Student: How does an antibody grip a strand-rich surface where small hydrophobic patches lie among acids and arginines? The target is a CBM2 domain-containing protein from Micromonosporaceae.

Target sequence: MGAWSVDTPDVRGTYRVVQSFRDGFIGEILIKNTAGSDRAWTVRLDFPAGVGELRNQWLEGQPQPVFTQVDGEFVWRSTVDVRPGSTVSLRFQFGRVNAAPVPSVCTVNDAPCAFP

Starting antibody Fv: VH: QVQLVQSGAEVKKPGASVKVSCKASGYTFINYGISWVRQAPGQGIEWMGWIIPYDGETNYAQKVQGRVTMTTDRSTSTAYMDLRSLRSDDTAVYYCARLAFAYHGGKVKPLSLDVWGQGTTVTVSS VL: DVVMTQSPLSLPVTLGQPASISCRSSQSLLDIYGYNRLNWFQQRPGQSPRRLIYKGSNRISGVPDRFSGSGSGTDFTLKISRVEAEDVGFYYCMQSLELPITFGGGTKVEIK

Tutor: It has to cover the greasy spots while offering partners to the charges it buries. All structures and binding changes here come from prediction, not experiment. Each mutant is compared with its parent, the best design so far, and numbering runs sequentially along each chain.

Student: What does light-chain L30→V do?

Tutor: L30, in CDR-L1, has no stable contact with the target. Computed binding is essentially unchanged, and valine makes no lasting contact either. The parent stays.

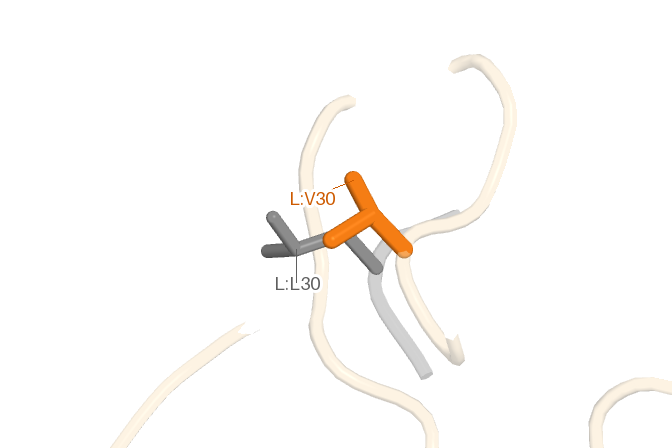
Light-chain L30→V, with no target residue near enough to draw; close-ups show old side chains gray, new ones orange and target residues blue. These views use one predicted model apiece and draw its polar contacts as dashes; only those that persist from model to model count as bonds in the text.

Student: And heavy-chain N31→M + S112→F?

Tutor: N31, in CDR-H1, rests on target V66 and F67 and hydrogen-bonds to the F67 backbone. S112, in CDR-H3, only grazes target V70 and D71. The mutant is predicted to bind far worse, with no reliable pose. Losing the amide or adding bulk could be responsible.

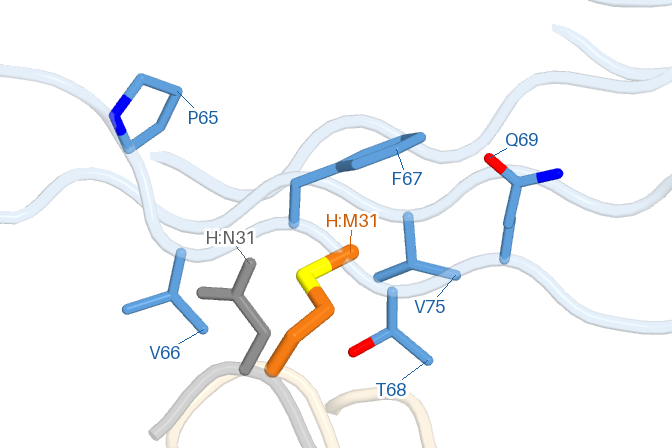
Heavy-chain N31→M, overlaid on the parent's pose near target V66, F67 and T68.

Student: What about heavy-chain A102→F + light-chain Y35→K?

Tutor: A102, in CDR-H3, lies against target R44 and V75. Y35, in CDR-L1, hydrogen-bonds to target D46 and touches E73. Computed binding goes down, and the pose is uncertain. Lysine might suit those acids, but losing one ring or crowding in another may outweigh that.

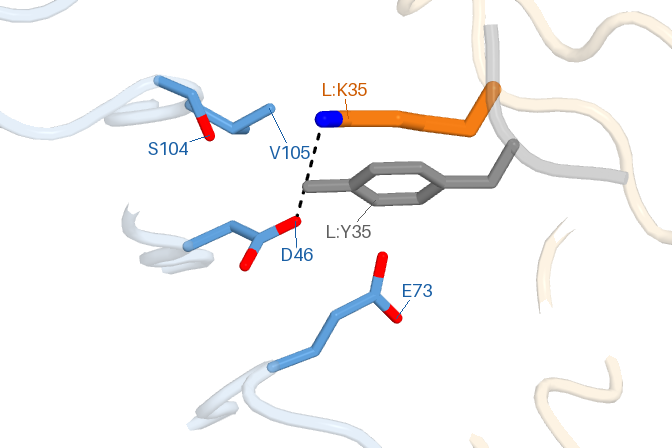
Light-chain Y35→K beside target D46 and E73.

Student: Light-chain K55→S on its own?

Tutor: K55, in CDR-L2, forms salt bridges with target D46 and E73 and hydrogen-bonds to the D71 backbone. Serine is strongly disfavored by the calculation. No dependable pose emerges, but a short, neutral side chain presumably leaves this acidic cluster without a key partner.

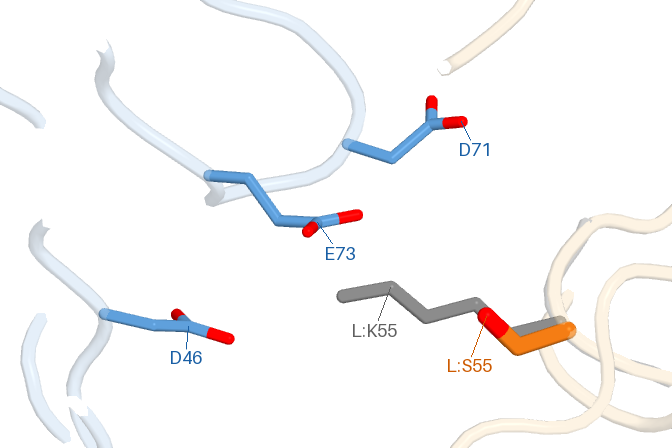
Light-chain K55→S, overlaid on the parent's pose near target D46, D71 and E73.

Student: How does heavy-chain A100→V fare?

Tutor: A100, in CDR-H3, sits against target V70. The mutant is predicted to bind more weakly. Its placement is unclear, though there may be no room for a branched side chain.

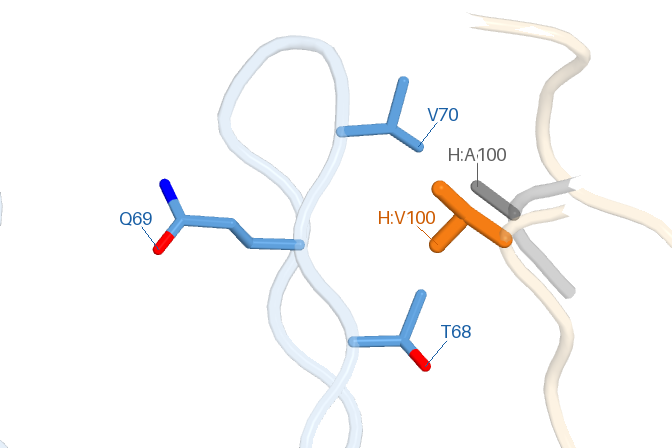
Heavy-chain A100→V, overlaid on the parent's pose near target T68, Q69 and V70.

Student: Take heavy-chain G105→Q + light-chain Y35→D.

Tutor: The backbone of G105, in CDR-H3, hydrogen-bonds to target D110, while Y35 meets D46 and E73. This mutant comes out far behind in the prediction, without a trustworthy pose. Repulsion between the aspartate and those two acids is plausible, though glutamine may contribute.

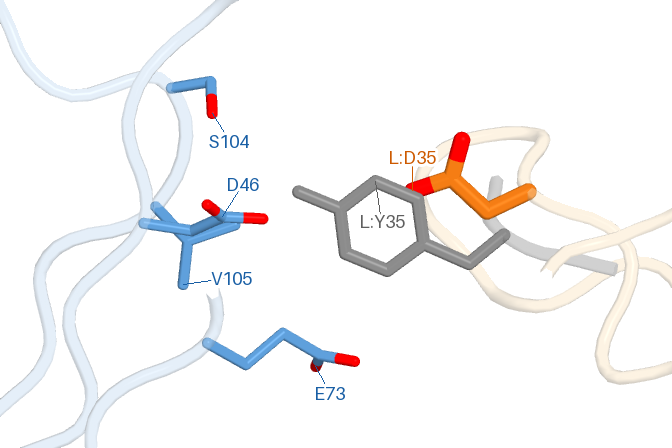
Light-chain Y35→D, overlaid on the parent's pose near target D46 and E73.

Student: And heavy-chain N31→D + light-chain S96→A?

Tutor: N31 bonds to the target's F67 backbone, whereas S96, in CDR-L3, has no consistent contact. Computed binding goes down, and the pose is unresolved. Aspartate resembles asparagine in shape but cannot donate a side-chain hydrogen bond. That could matter, as could an indirect effect of the alanine.

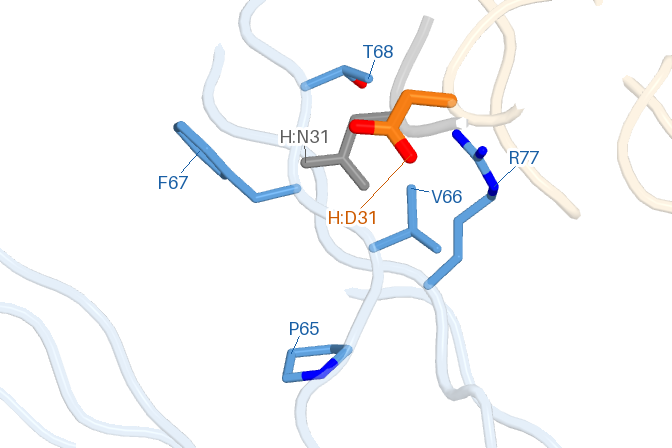
Heavy-chain N31→D near target V66, F67 and T68.

Student: What happens with heavy-chain Y103→H + S112→K?

Tutor: Y103, in CDR-H3, lies on target T42 and R77 and hydrogen-bonds to the arginine. S112 skims V70 and D71. The pair is predicted to bind much more weakly, with no convincing pose. Histidine may fit poorly, or lysine may be too long for its position.

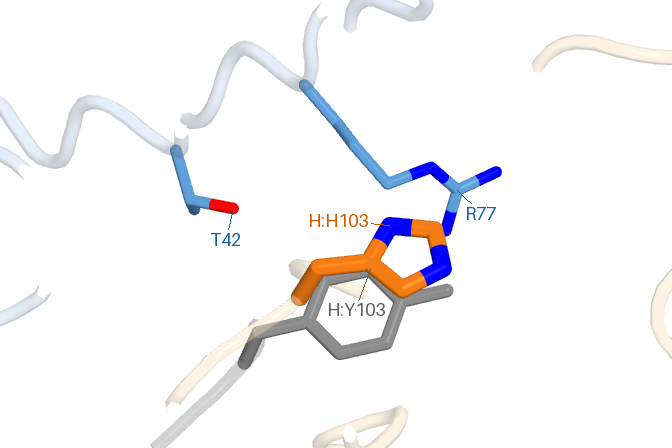
Heavy-chain Y103→H, overlaid on the parent's pose near target T42 and R77.

Student: Heavy-chain H104→W?

Tutor: H104, in CDR-H3, just brushes target D110. Computed binding goes down sharply, and the pose becomes unreliable. So faint a contact hardly explains this; the larger ring perhaps disturbs the loop.

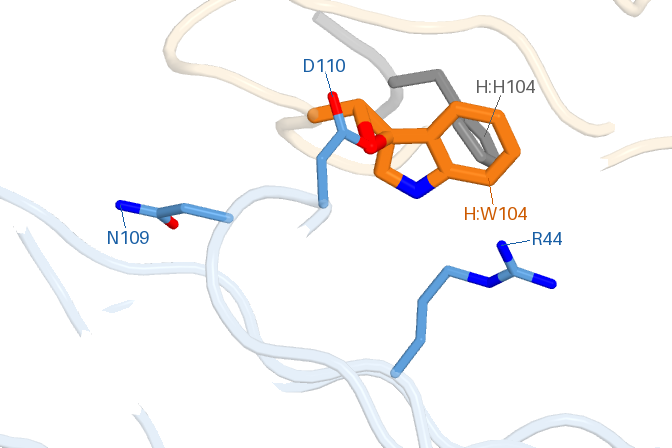
Heavy-chain H104→W near target R44, N109 and D110.

Student: What of light-chain L99→V?

Tutor: L99, in CDR-L3, makes no regular contact with the target. The mutant is predicted to bind better and becomes the parent. Valine makes none either, so contacts do not explain the gain.

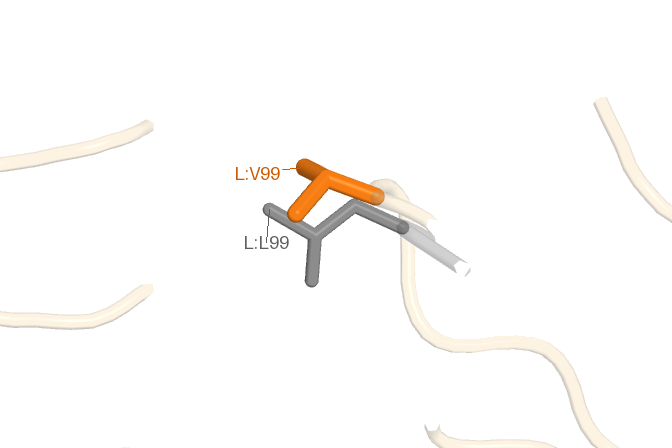
Light-chain L99→V, with no target residue near enough to draw.

Student: How about heavy-chain Y32→N + light-chain K55→N?

Tutor: Y32, in CDR-H1, covers target T68 and hydrogen-bonds to the Q69 backbone, and K55 pairs with D46 and E73. The combination is heavily disfavored by the calculation and has no settled pose. Losing the positive charge could suffice, as the serine mutant suggests, so Y32's share is unknown.

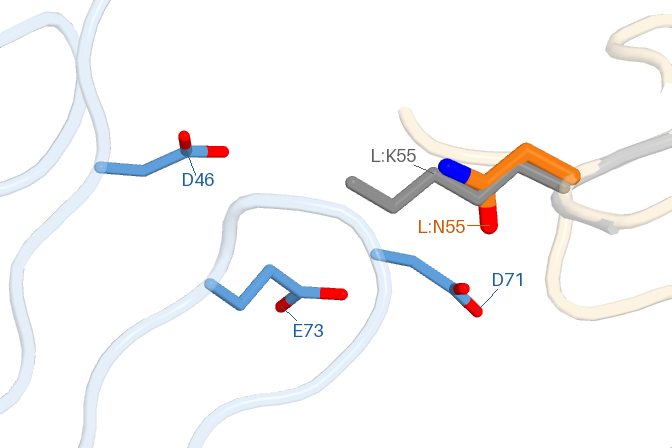
Light-chain K55→N, overlaid on the parent's pose near target D46, D71 and E73.

Student: And heavy-chain Y103→A + S112→A?

Tutor: Y103 contacts target T42 and R77, and S112 lightly touches V70 and D71. This mutant comes out ahead in the prediction and is the new parent. A103 still touches R77, and its backbone hydrogen-bonds to T42. Light-chain Y33 gains hydrogen bonds to target T107 and D110, while heavy-chain H104 shifts toward N109 and G105 releases D110. The ring appears dispensable here, though neither alanine can be credited separately.

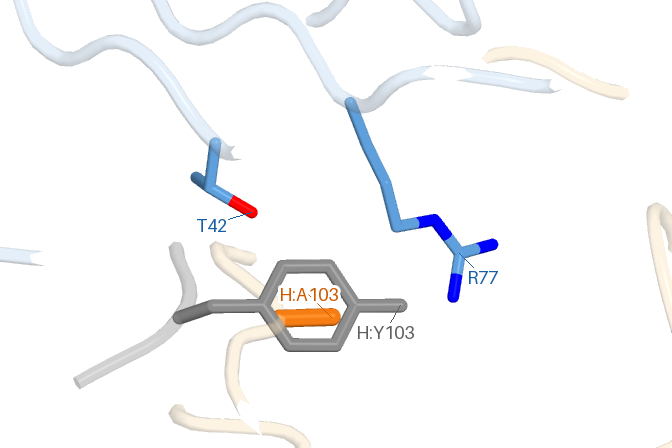
Heavy-chain Y103→A beside target T42 and R77.

Student: What does heavy-chain F101→V + A103→Y do?

Tutor: F101, in CDR-H3, grazes target T68, V75 and R77, while A103 meets T42 and R77. The mutant is predicted to bind more tightly, and both substitutions carry forward. Tyrosine now lies across T42, V75 and R77, and V101 skims T68 and V75. H104 and G105 return to D110, and light-chain Y33 gives up its new hydrogen bonds. The smaller valine may let the ring settle better, but their effects are not separated.

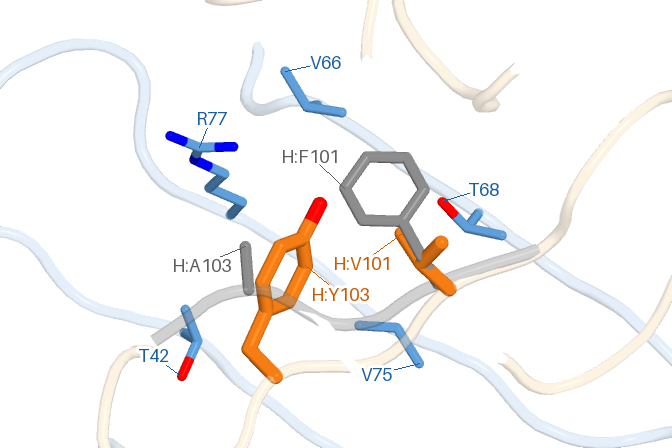
Heavy-chain F101→V + A103→Y near target T42, T68, V75 and R77.

Student: Consider heavy-chain D55→W + light-chain Y33→D.

Tutor: D55, in CDR-H2, forms a salt bridge with target R77. Y33, in CDR-L1, rests on target R44, V105 and T107. The mutant is predicted to bind far worse. Tryptophan touches V66 and R77, and the new aspartate pairs with R44 but sits near E73. The lost R77 bridge, lost tyrosine packing and repulsion may all contribute.

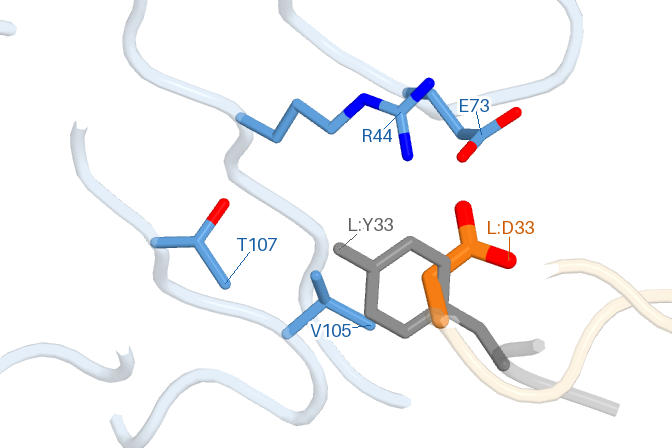
Light-chain Y33→D near target R44, E73, V105 and T107.

Student: And heavy-chain D55→E + Y103→H?

Tutor: D55 pairs with target R77, and Y103 spans T42, V75 and R77. This mutant comes out behind in the prediction. Glutamate keeps the salt bridge and histidine hydrogen-bonds to R77, but packing on T42 and V75 is lost, as is G105's bond to D110. Since the alanine mutant does well, ring size alone is an unlikely explanation, and the longer acid may share the blame.

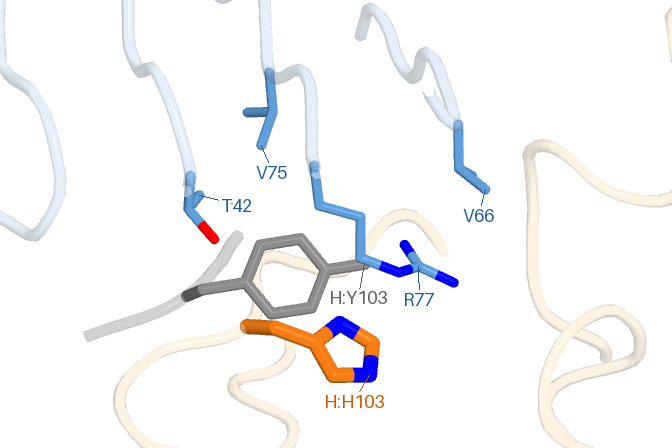
Heavy-chain Y103→H near target T42, V75 and R77.

Student: Heavy-chain N31→V by itself?

Tutor: N31 touches target F67 and hydrogen-bonds to its backbone, while its own backbone bonds to T68. Computed binding goes down steeply. Valine keeps the T68 bond and touches V66, but loses F67. The amide's hydrogen bond probably matters, which also fits the methionine and aspartate mutants.

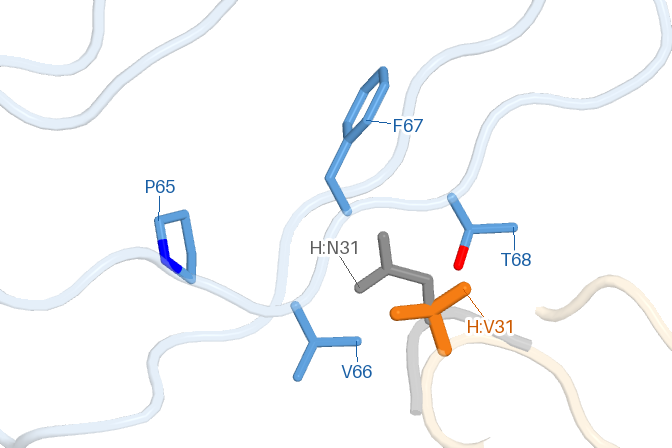
Heavy-chain N31→V beside target V66, F67 and T68.

Student: What about heavy-chain A102→G + G105→R?

Tutor: A102 contacts target R44 and V75, and G105 bonds to D110. Computed binding stays about level, so the parent is kept. Glycine only grazes V75, and arginine preserves the backbone bond to D110. Either both are tolerated or their effects cancel.

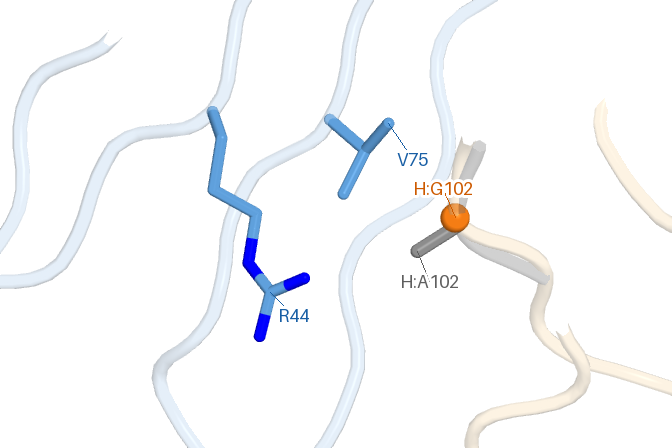
Heavy-chain A102→G near target R44 and V75.

Student: Which design is best overall?

Tutor: The one carrying light-chain L99→V and heavy-chain F101→V + S112→A, with Y103 restored. It is predicted to bind far better than the start, with a confidently modelled interface.

Final design: VH: QVQLVQSGAEVKKPGASVKVSCKASGYTFINYGISWVRQAPGQGIEWMGWIIPYDGETNYAQKVQGRVTMTTDRSTSTAYMDLRSLRSDDTAVYYCARLAVAYHGGKVKPLALDVWGQGTTVTVSS VL: DVVMTQSPLSLPVTLGQPASISCRSSQSLLDIYGYNRLNWFQQRPGQSPRRLIYKGSNRISGVPDRFSGSGSGTDFTLKISRVEAEDVGFYYCMQSLEVPITFGGGTKVEIK

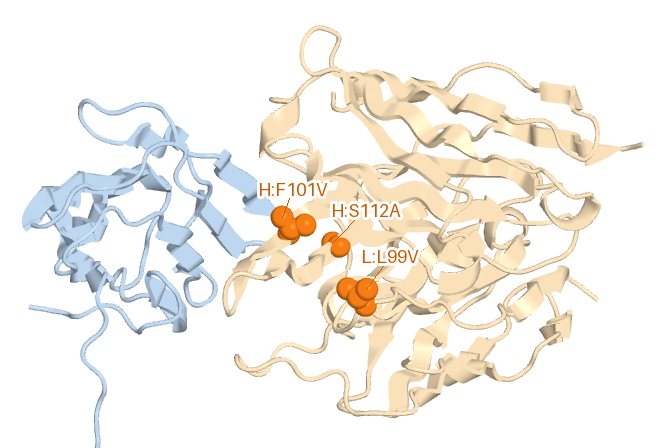
The final complex, with the target pale blue, the binder pale orange and side chains that differ from the start as orange spheres.

Student: So what does this target want from a binder?

Tutor: The predictions most clearly favor lysine at light-chain 55, facing the target's acidic cluster of D46, D71 and E73, and asparagine at heavy-chain 31, bonding to the F67 backbone. Light-chain R37 and R51 also pair with that cluster, and alanine at heavy-chain 100 suits target V70.

With less certainty, they favor tyrosines at light-chain 33 and 35, and aspartate at heavy-chain 55 with tyrosine at 103 around target R77. Heavy-chain Y32 and Y54 add modelled packing along the target's surface.

The retained substitutions all shrink residues that make little or no contact, hinting that fit around the interface matters. The calculations argue against neutralizing light-chain K55, removing the heavy-chain N31 amide or enlarging heavy-chain 100 or 104, and, more tentatively, against placing acids near target D46 and E73 or long, bulky side chains at heavy-chain 112.